# Changing a nanobody's interface with a cyclophilin-like domain

The target is a cyclophilin TM1367-like domain-containing protein.

Target sequence: MKIRITAGTVSVEAELASTPCAGAVAGVLPVTTSPNEWGDEFYFEVPVHMPLDNTATREVKAGDIGYWPPGNAVAIFFGPTPLSTGQDPVPASEVNIIGRITSDPGSLRNARGAGSIRLEPET

Starting nanobody, numbered sequentially along the chain: EVQLVESGGGLVQTGGSLRLSCTASGSISSFFLIGWYRQVPGTQYELVAGILSRGSIYYEDSVKGRFTISRDNAKNTLYLQMNSLKPEDTGMYYCAGIGNRFVPDSWGQGTQVTVSS

Structure prediction before any mutation:
Amino acid sequence: MKIRITAGTVSVEAELASTPCAGAVAGVLPVTTSPNEWGDEFYFEVPVHMPLDNTATREVKAGDIGYWPPGNAVAIFFGPTPLSTGQDPVPASEVNIIGRITSDPGSLRNARGAGSIRLEPET
Amino acid sequence: EVQLVESGGGLVQTGGSLRLSCTASGSISSFFLIGWYRQVPGTQYELVAGILSRGSIYYEDSVKGRFTISRDNAKNTLYLQMNSLKPEDTGMYYCAGIGNRFVPDSWGQGTQVTVSS
């Protein structure tokens, strides 16, 4: 499923996977909310209650979109987090991989401090 | 910024117990997650246990049934009761608050836990 992510004035294109968790997140779109920041990660709660699945990993890359069950949160990774030792993001704990940014994830650095983030199906 | 100070680490034998404490300079209930991370130097931090702002509790699978996280909001103190300790539990334990749009992150300096075989 193709989606658009808009944080402040910055927009990126992404694709959600076809897993049950990704489908549950797709089912609550569009979402407009206030993002939290954790290094080069935006995260926010969604009304989705899914366990870790067979995509669960701590090995994520910039551009990955994850679902973090402890907080019922979508996480959008675009660079290092506070736990990172290098250039790759490191999540707080395992996340389900639910999608990936297909444009330039690094452009989201220009959206730090944004008051809103919107995820919506691409038409 | 809330300051976090850990105590209660030490050397114990396999099967032993320790109780970690984390005293905060302010409210610990404002964090998105307040919890315990552990690290062997040169490795990634591992979230061991946490309490989310809505009150739900997370445990890593390897510590479930052995560790109990709790807090005393009146004392701004977080606890980790660690029972049935294994050598694999050895590491530096950090009290950490994961922030949100209202509250910045906070990390303690760590307390060493060493479990001998």
């Amino acid at each position: 499923m193709k989606i658009r992510i808009t944080a402040g004035t910055v927009s990126v294109e992404a694709e959600l996977a076809s897993t049950p968790c990704a489908g549950a997140v797709a089912g609550v779109l569009p979402v407009t909310t206030s993002p939290n920041e954790w290094g080069d990660e935006f995260y926010f709660e969604v009304p989705v209650h899914m366990p870790l699945d067979n995509t669960a990993t701590r090995e994520v890359k910039a551009g990955d979109i994850g679902y973090w069950p402890p907080g019922n949160a979508v996480a959008i990774f675009f660079g290092p987090t506070p736990l990172s030792t290098g250039q790759d993001p490191v999540p707080a704990s395992e996340v389900n991989i639910i999608g990936r940014i297909t444009s330039d994830p690094g452009s989201l650095r220009n959206a730090r401090g944004a008051g809103s983030i919107r995820l919506e199906p691409e038409t | 910024e809330v300051q976090l100070v850990e105590s209660g680490g030490g050397l114990v034998q396999t099967g032993g117990s320790l109780r970690l404490s984390c005293t905060a300079s302010g409210s610990i209930s404002s964090f998105f997650l307040i919890g315990w991370y552990r690290q062997v130097p040169g490795t990634q931090y591992e979230l061991v246990a946490g309490i989310l702002s809505r009150g739900s509790i997370y445990y890593e699978d390897s510590v479930k049934g052995r560790f109990t996280i709790s807090r005393d909001n009146a004392k701004n103190t977080l606890y980790l009761q660690m029972n049935s300790l294994k050598p694999e539990d050895t590491g530096m334990y950090y009290c950490a608050g994961i922030g949100n749009r209202f509250v910045p992150d906070s990390w303690g300096q760590g307390t060493q836990v060493t479990v001998s075989s």

All structures here, and all judgments of whether a change strengthens, weakens or maintains binding, are computed rather than measured.

## The binder's CDR2 and CDR3 loops

The starting baseline has no reliable pose, so its contacts are unknown. Are L to N at position 52 in CDR2 and P to Y at position 104 in CDR3 together a help, a hindrance, or neither? Neither, by prediction. Binder N52 only grazes target P70, G71 and N72, and binder Y104 finds no lasting partner. The baseline stays.

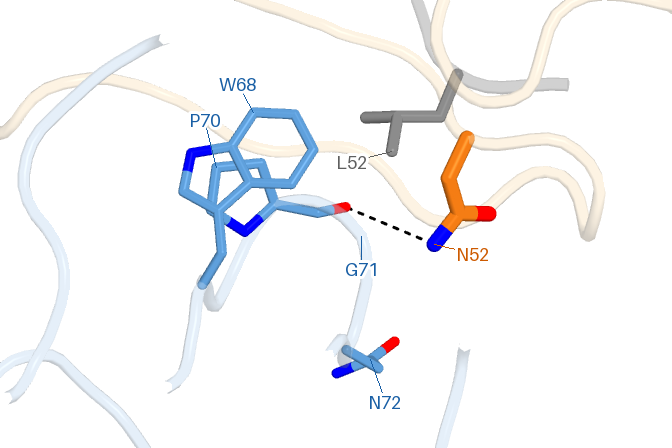
L to N at position 52 is shown with target W68, P70, G71 and N72, with the old side chain gray, the new one orange and target residues blue. Each close-up shows one of several predicted models, with close polar atoms joined by dashes; the text goes by what most predictions agree on, which may be fewer bonds.

Is a candidate with I to F at position 98, in CDR3, going to bind worse? Yes, it is predicted to. The larger, aromatic side chain leaves the pose unresolved, so no contact explains the decline.

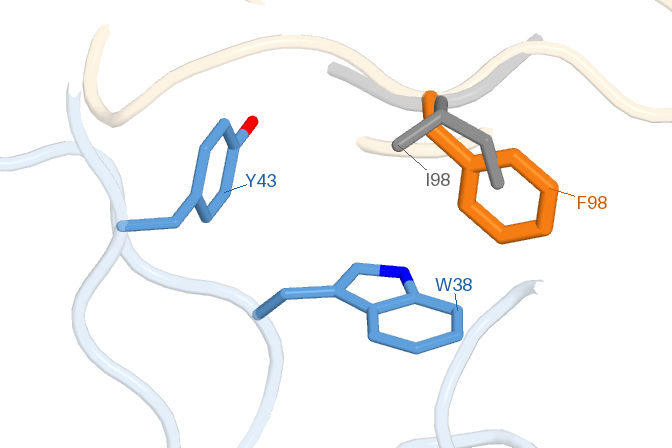
I to F at position 98 is shown with target W38 and Y43.

Does the nanobody bind better with R to S at position 101, also in CDR3? No, modelled binding is worse. A long, positive side chain is gone, but the placement is too uncertain to show why that matters.

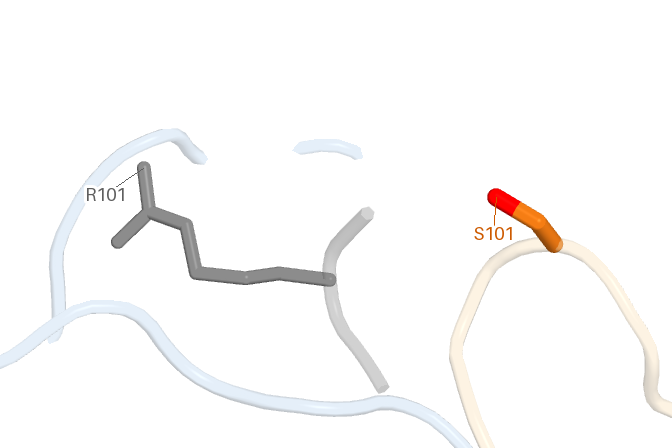
R to S at position 101 is shown with the old binder laid onto the new pose and no target residue nearby.

Should G to W at position 99, in CDR3, go into affinity maturation? No; it is expected to undermine binding. The pose remains unsettled, and tryptophan may be too bulky here.

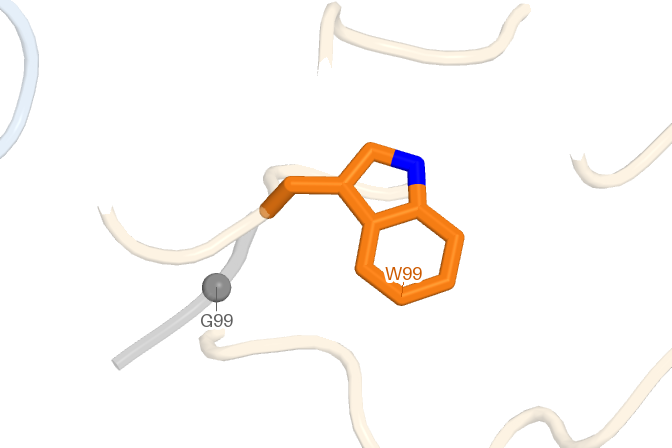
G to W at position 99 is shown with no target residue nearby.

Is binding lost with the smaller change of G to N at position 99? Yes, predicted binding declines, again without a dependable pose. Since a modest polar side chain also fails, the loop may need glycine's backbone freedom.

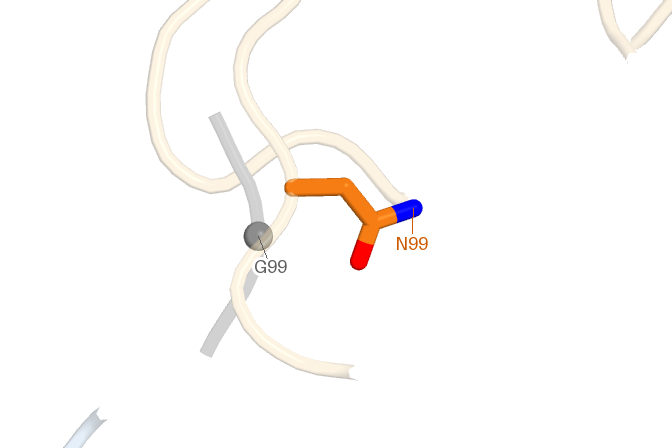
G to N at position 99 is shown with no target residue nearby.

What is the verdict on Y to E at position 58, in CDR2, with G to A at position 99? A predicted hindrance. No clear pose emerges, and neither change can be blamed separately.

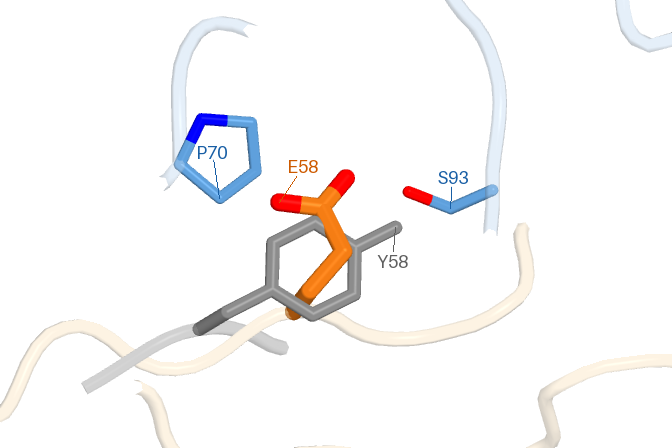
Y to E at position 58 is shown with target P70 and S93.

Will L to N at position 52 alone make binding worse? No, it is predicted to be better, and this candidate becomes the baseline. Binder N52 hydrogen-bonds to target N72 and the backbone of target P70. Its amide probably satisfies polar groups that leucine cannot. The earlier pairing suggests that tyrosine at 104 offsets this benefit.

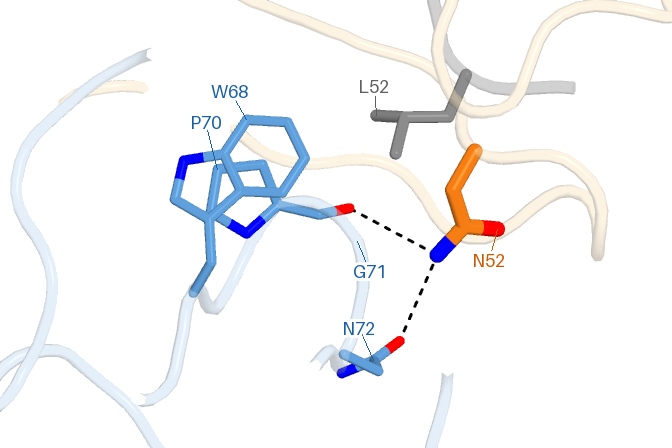
L to N at position 52 is shown with target W68, P70, G71 and N72.

## Around target W68, E45 and N36

In this baseline, binder L33 in CDR1 rests against target W68 and P70, while binder R54 in CDR2 forms a salt bridge with target E45. Is binding better with L to I at position 33 and R to G at position 54? No, the prediction is worse, and the pose becomes uncertain. Losing the charge pair is a plausible cause, though isoleucine's different branching may contribute.

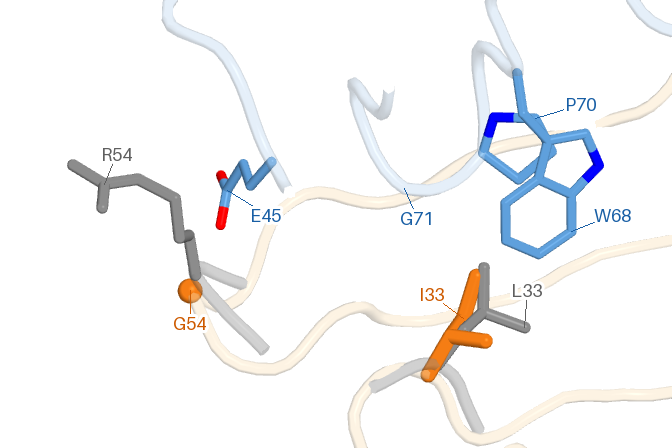
L to I at position 33 and R to G at position 54 are shown with target E45, W68, P70 and G71.

Binder R101 lies against target S34 and hydrogen-bonds through its backbone to target N36. Should R to P at position 101 be carried forward? No; it is predicted to undermine binding severely. The binder no longer settles into place, perhaps because proline restricts the backbone and lacks an amide hydrogen to donate. Serine's earlier failure suggests the arginine side chain matters too.

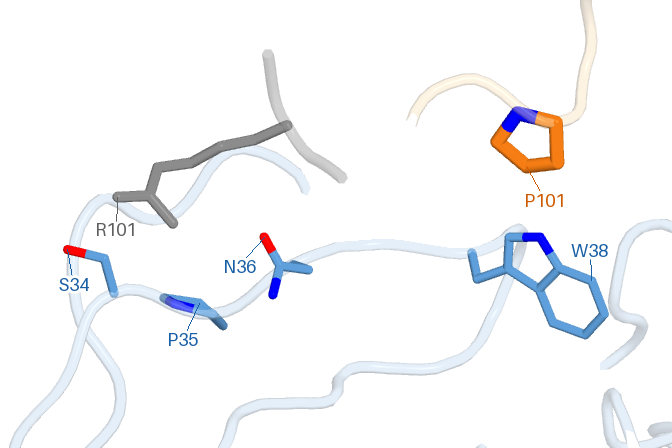
R to P at position 101 is laid onto the earlier pose beside target S34, P35, N36 and W38.

Is binding lost with L to M at position 33, where leucine meets target W68 and P70? No, the model shows a gain, and M33 joins the baseline. Methionine keeps the W68 contact, while binder Y58 gains one with target P69. The flexible, unbranched chain may let neighbouring residues seat better.

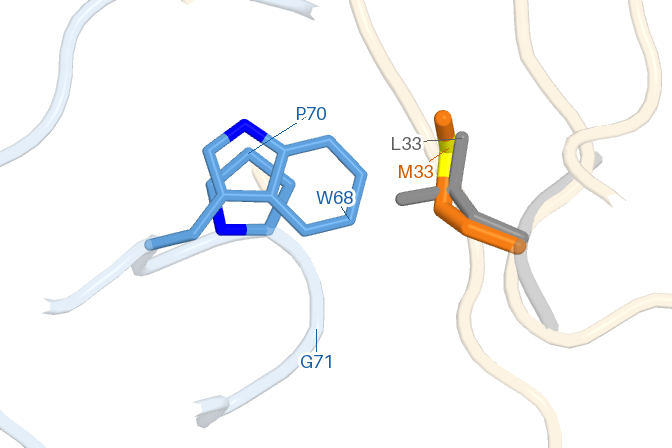
L to M at position 33 is shown with target W68, P70 and G71.

Binder F102 in CDR3 makes no consistent target contact. Is F to R at position 102 a help, a hindrance, or neither? A predicted help, so it is kept. R102 also lacks a steady partner, but its neighbour R101 gains hydrogen bonds to the backbones of target P35 and A114. The benefit appears indirect, perhaps through loop shape.

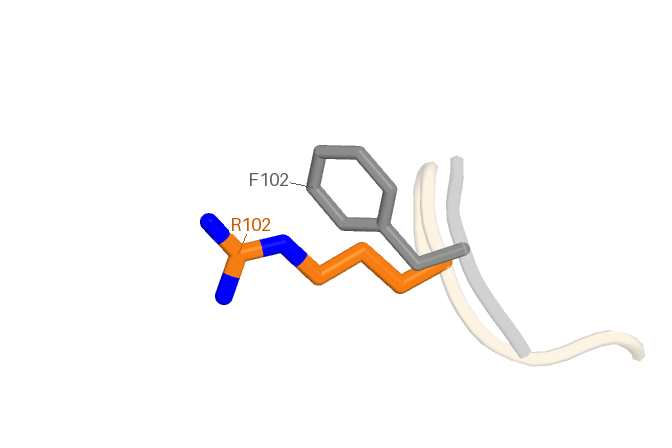
F to R at position 102 is shown with no target residue nearby.

## The target's aromatic surface and neighbouring prolines

Binder I98 only brushes target Y43, W68 and A92. On this baseline, is I to F at position 98 going to weaken binding? Yes, according to the prediction. The ring sits against target W38, W68 and A92, but binder R101 loses its packing with target P35 and N36 and its backbone hydrogen bond to N36. That cost may outweigh the local gain.

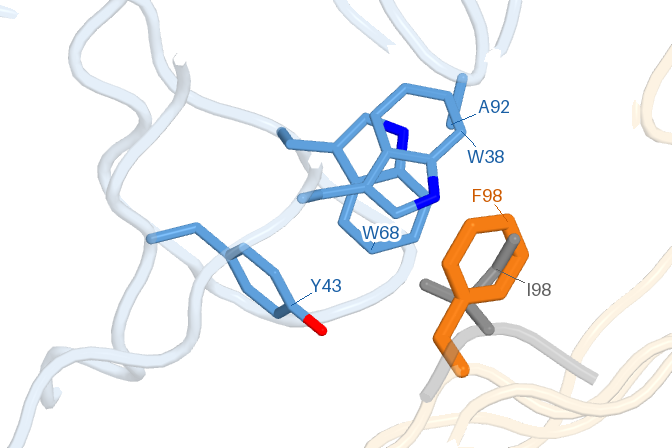
I to F at position 98 is shown with target W38, Y43, W68 and A92.

Binder F32 in CDR1 nestles among target Y43, E45, W68, G71 and A73, while binder I98 retains its light contacts. Is binding better with F to Y at position 32 and I to L at position 98? No, it is predicted to be far worse. Y32 keeps those neighbours and hydrogen-bonds to the backbones of target E45 and G71, L98 meets target W68, and binder N52 bonds to target P70's backbone. Binder R101, however, loses its packing with target P35 and N36. Extra hydrogen bonds need not repay the cost of burying a hydroxyl, though either change could be responsible.

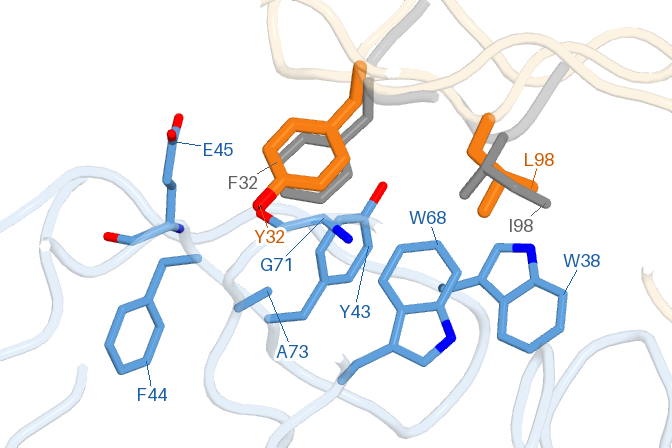
F to Y at position 32 and I to L at position 98 are shown with target W38, Y43, F44, E45, W68, G71 and A73.

Binder P104 has no stable target contact. Does P to Y at position 104 alone merit a place in affinity maturation? No; computed binding weakens. Tyrosine finds no partner either, so proline's rigidity may be surrendered for nothing.

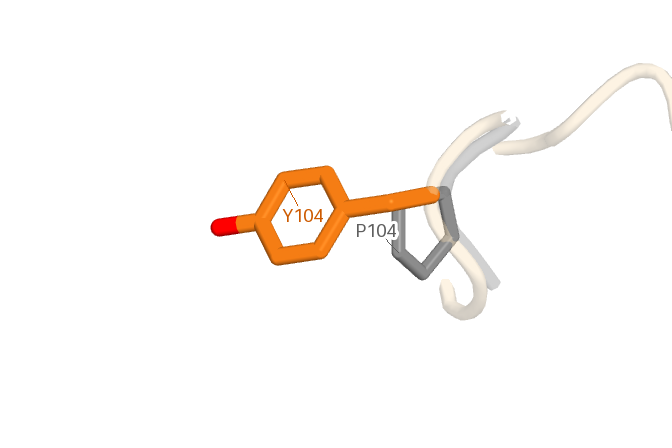
P to Y at position 104 is shown with no target residue nearby.

Binder Y58 lies against target P69 and P70. Is binding lost with Y to L at position 58? Yes, predicted binding falls sharply, and no reliable pose remains. Aromatic faces stack well on proline rings, a fit that leucine probably cannot reproduce.

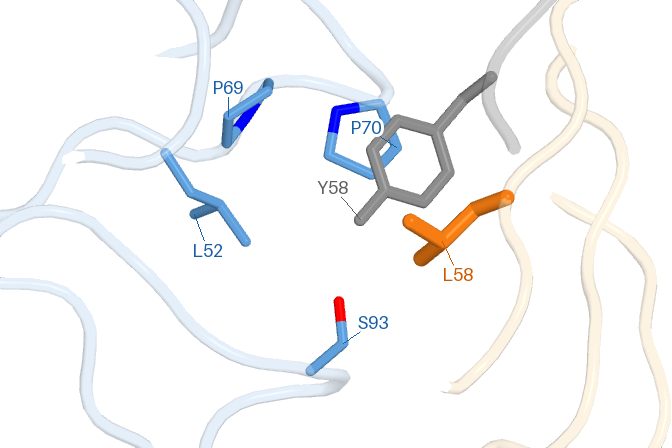
Y to L at position 58 is shown with target L52, P69, P70 and S93.

## Positions along CDR3 and CDR2

Binder I98 still skims target Y43, W68 and A92, and binder P104 remains unengaged. What is the verdict on combining I to F at position 98 with P to Y at position 104? A large predicted help, and both enter the baseline. F98 contacts target W38 and A92, Y104 settles against target E37, W38, G39 and P82, and binder F32 reaches target F44. Binder R101 gives up its contacts with target P35 and its backbone bond to target N36. Each change alone harms the same baseline, so they evidently cooperate, perhaps by reseating CDR3 around target W38.

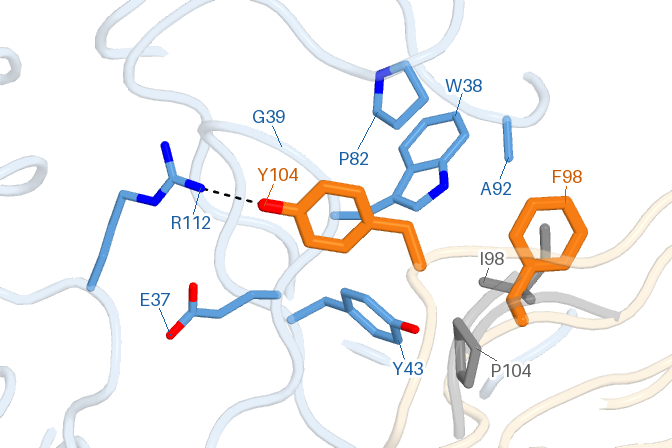
I to F at position 98 and P to Y at position 104 are shown with target E37, W38, G39, Y43, P82, A92 and R112, with the old binder laid onto the new pose.

Binder D105 in CDR3 hydrogen-bonds to target W38. Will a candidate with D to G at position 105 bind worse? Yes, far worse in the model, and its placement becomes uncertain. Glycine removes the carboxylate and adds flexibility, either of which could unseat the loop.

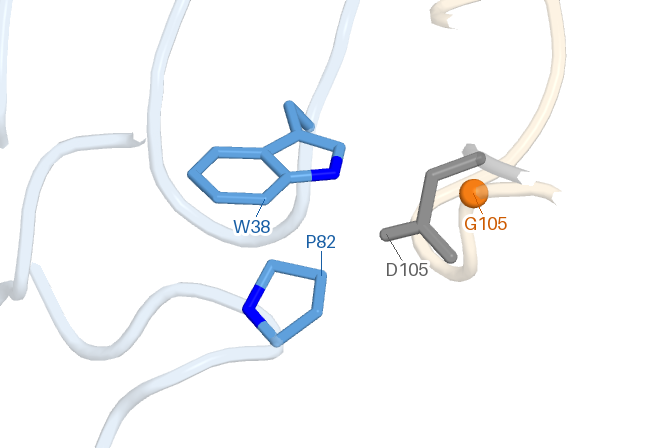
D to G at position 105 is shown with target W38 and P82.

Binder S56 in CDR2 just reaches target N72. Is binding better with S to T at position 56? No, it is predicted to be about the same, and the baseline stands. Threonine touches N72 just as lightly, although binder N52 regains a hydrogen bond to it. The added methyl probably matters little at this edge.

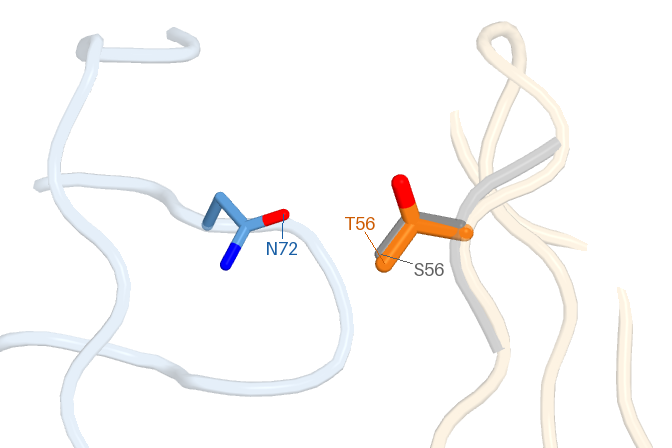
S to T at position 56 is shown with target N72.

Binder Y104 covers target E37, W38, G39 and P82. Should Y to K at position 104 go into affinity maturation? No; it is expected to weaken binding greatly. Lysine holds no steady contact, even with the acidic E37, and a restored bond from binder N52 to target N72 does not compensate. With binder F98 present, this site seems to need a broad ring.

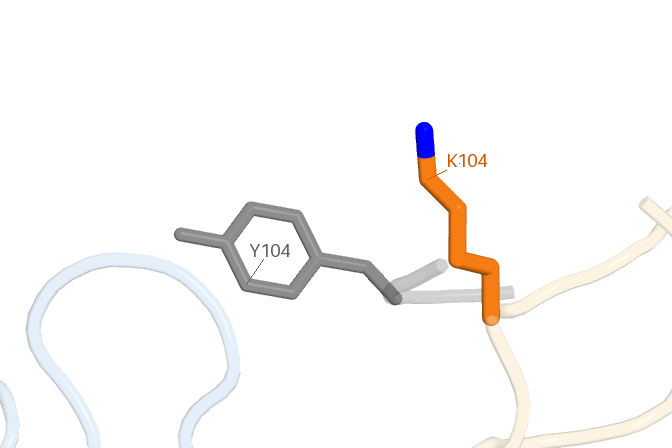
Y to K at position 104 is shown with the old binder laid onto the new pose and no target residue nearby.

## The whole interface

The best design carries M33, N52, F98, R102 and Y104. It has a confidently modelled interface and is predicted to bind far better than the start.

Its sequence: EVQLVESGGGLVQTGGSLRLSCTASGSISSFFMIGWYRQVPGTQYELVAGINSRGSIYYEDSVKGRFTISRDNAKNTLYLQMNSLKPEDTGMYYCAGFGNRRVYDSWGQGTQVTVSS

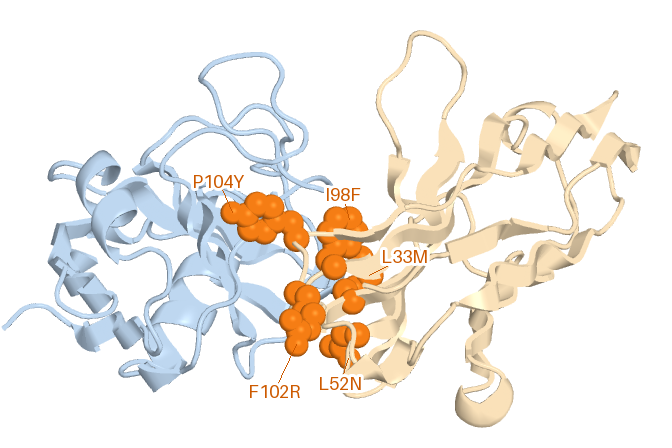
The final complex shows the target in pale blue and the binder in pale orange, with changed side chains as orange spheres.

The predictions favor aromatic binder residues on three target patches: F32 against the surface around Y43 and W68, Y58 against P69 and P70, and F98 together with Y104 against W38. Flexible binder M33 adds packing on target W68 and P70. The framework contributes too, with Y37 bonding to target A92's backbone, Y45 using its backbone to bond to target R58, and L47 resting on target P70 and S93.

The favored polar anchors are binder R54 opposite target E45, binder D105 at target W38, and the backbone of binder G99 at target Y43. Binder N52 and R102 each improve the prediction when introduced, although neither holds a steady contact in the final model.

The predictions argue against replacing binder G99 or R101, trading the rings at 58 or 104 for nonaromatic chains, removing D105's side chain, or introducing F98 or Y104 without the other. Changes at 32 and 54 also warrant caution, though that evidence comes only from paired changes.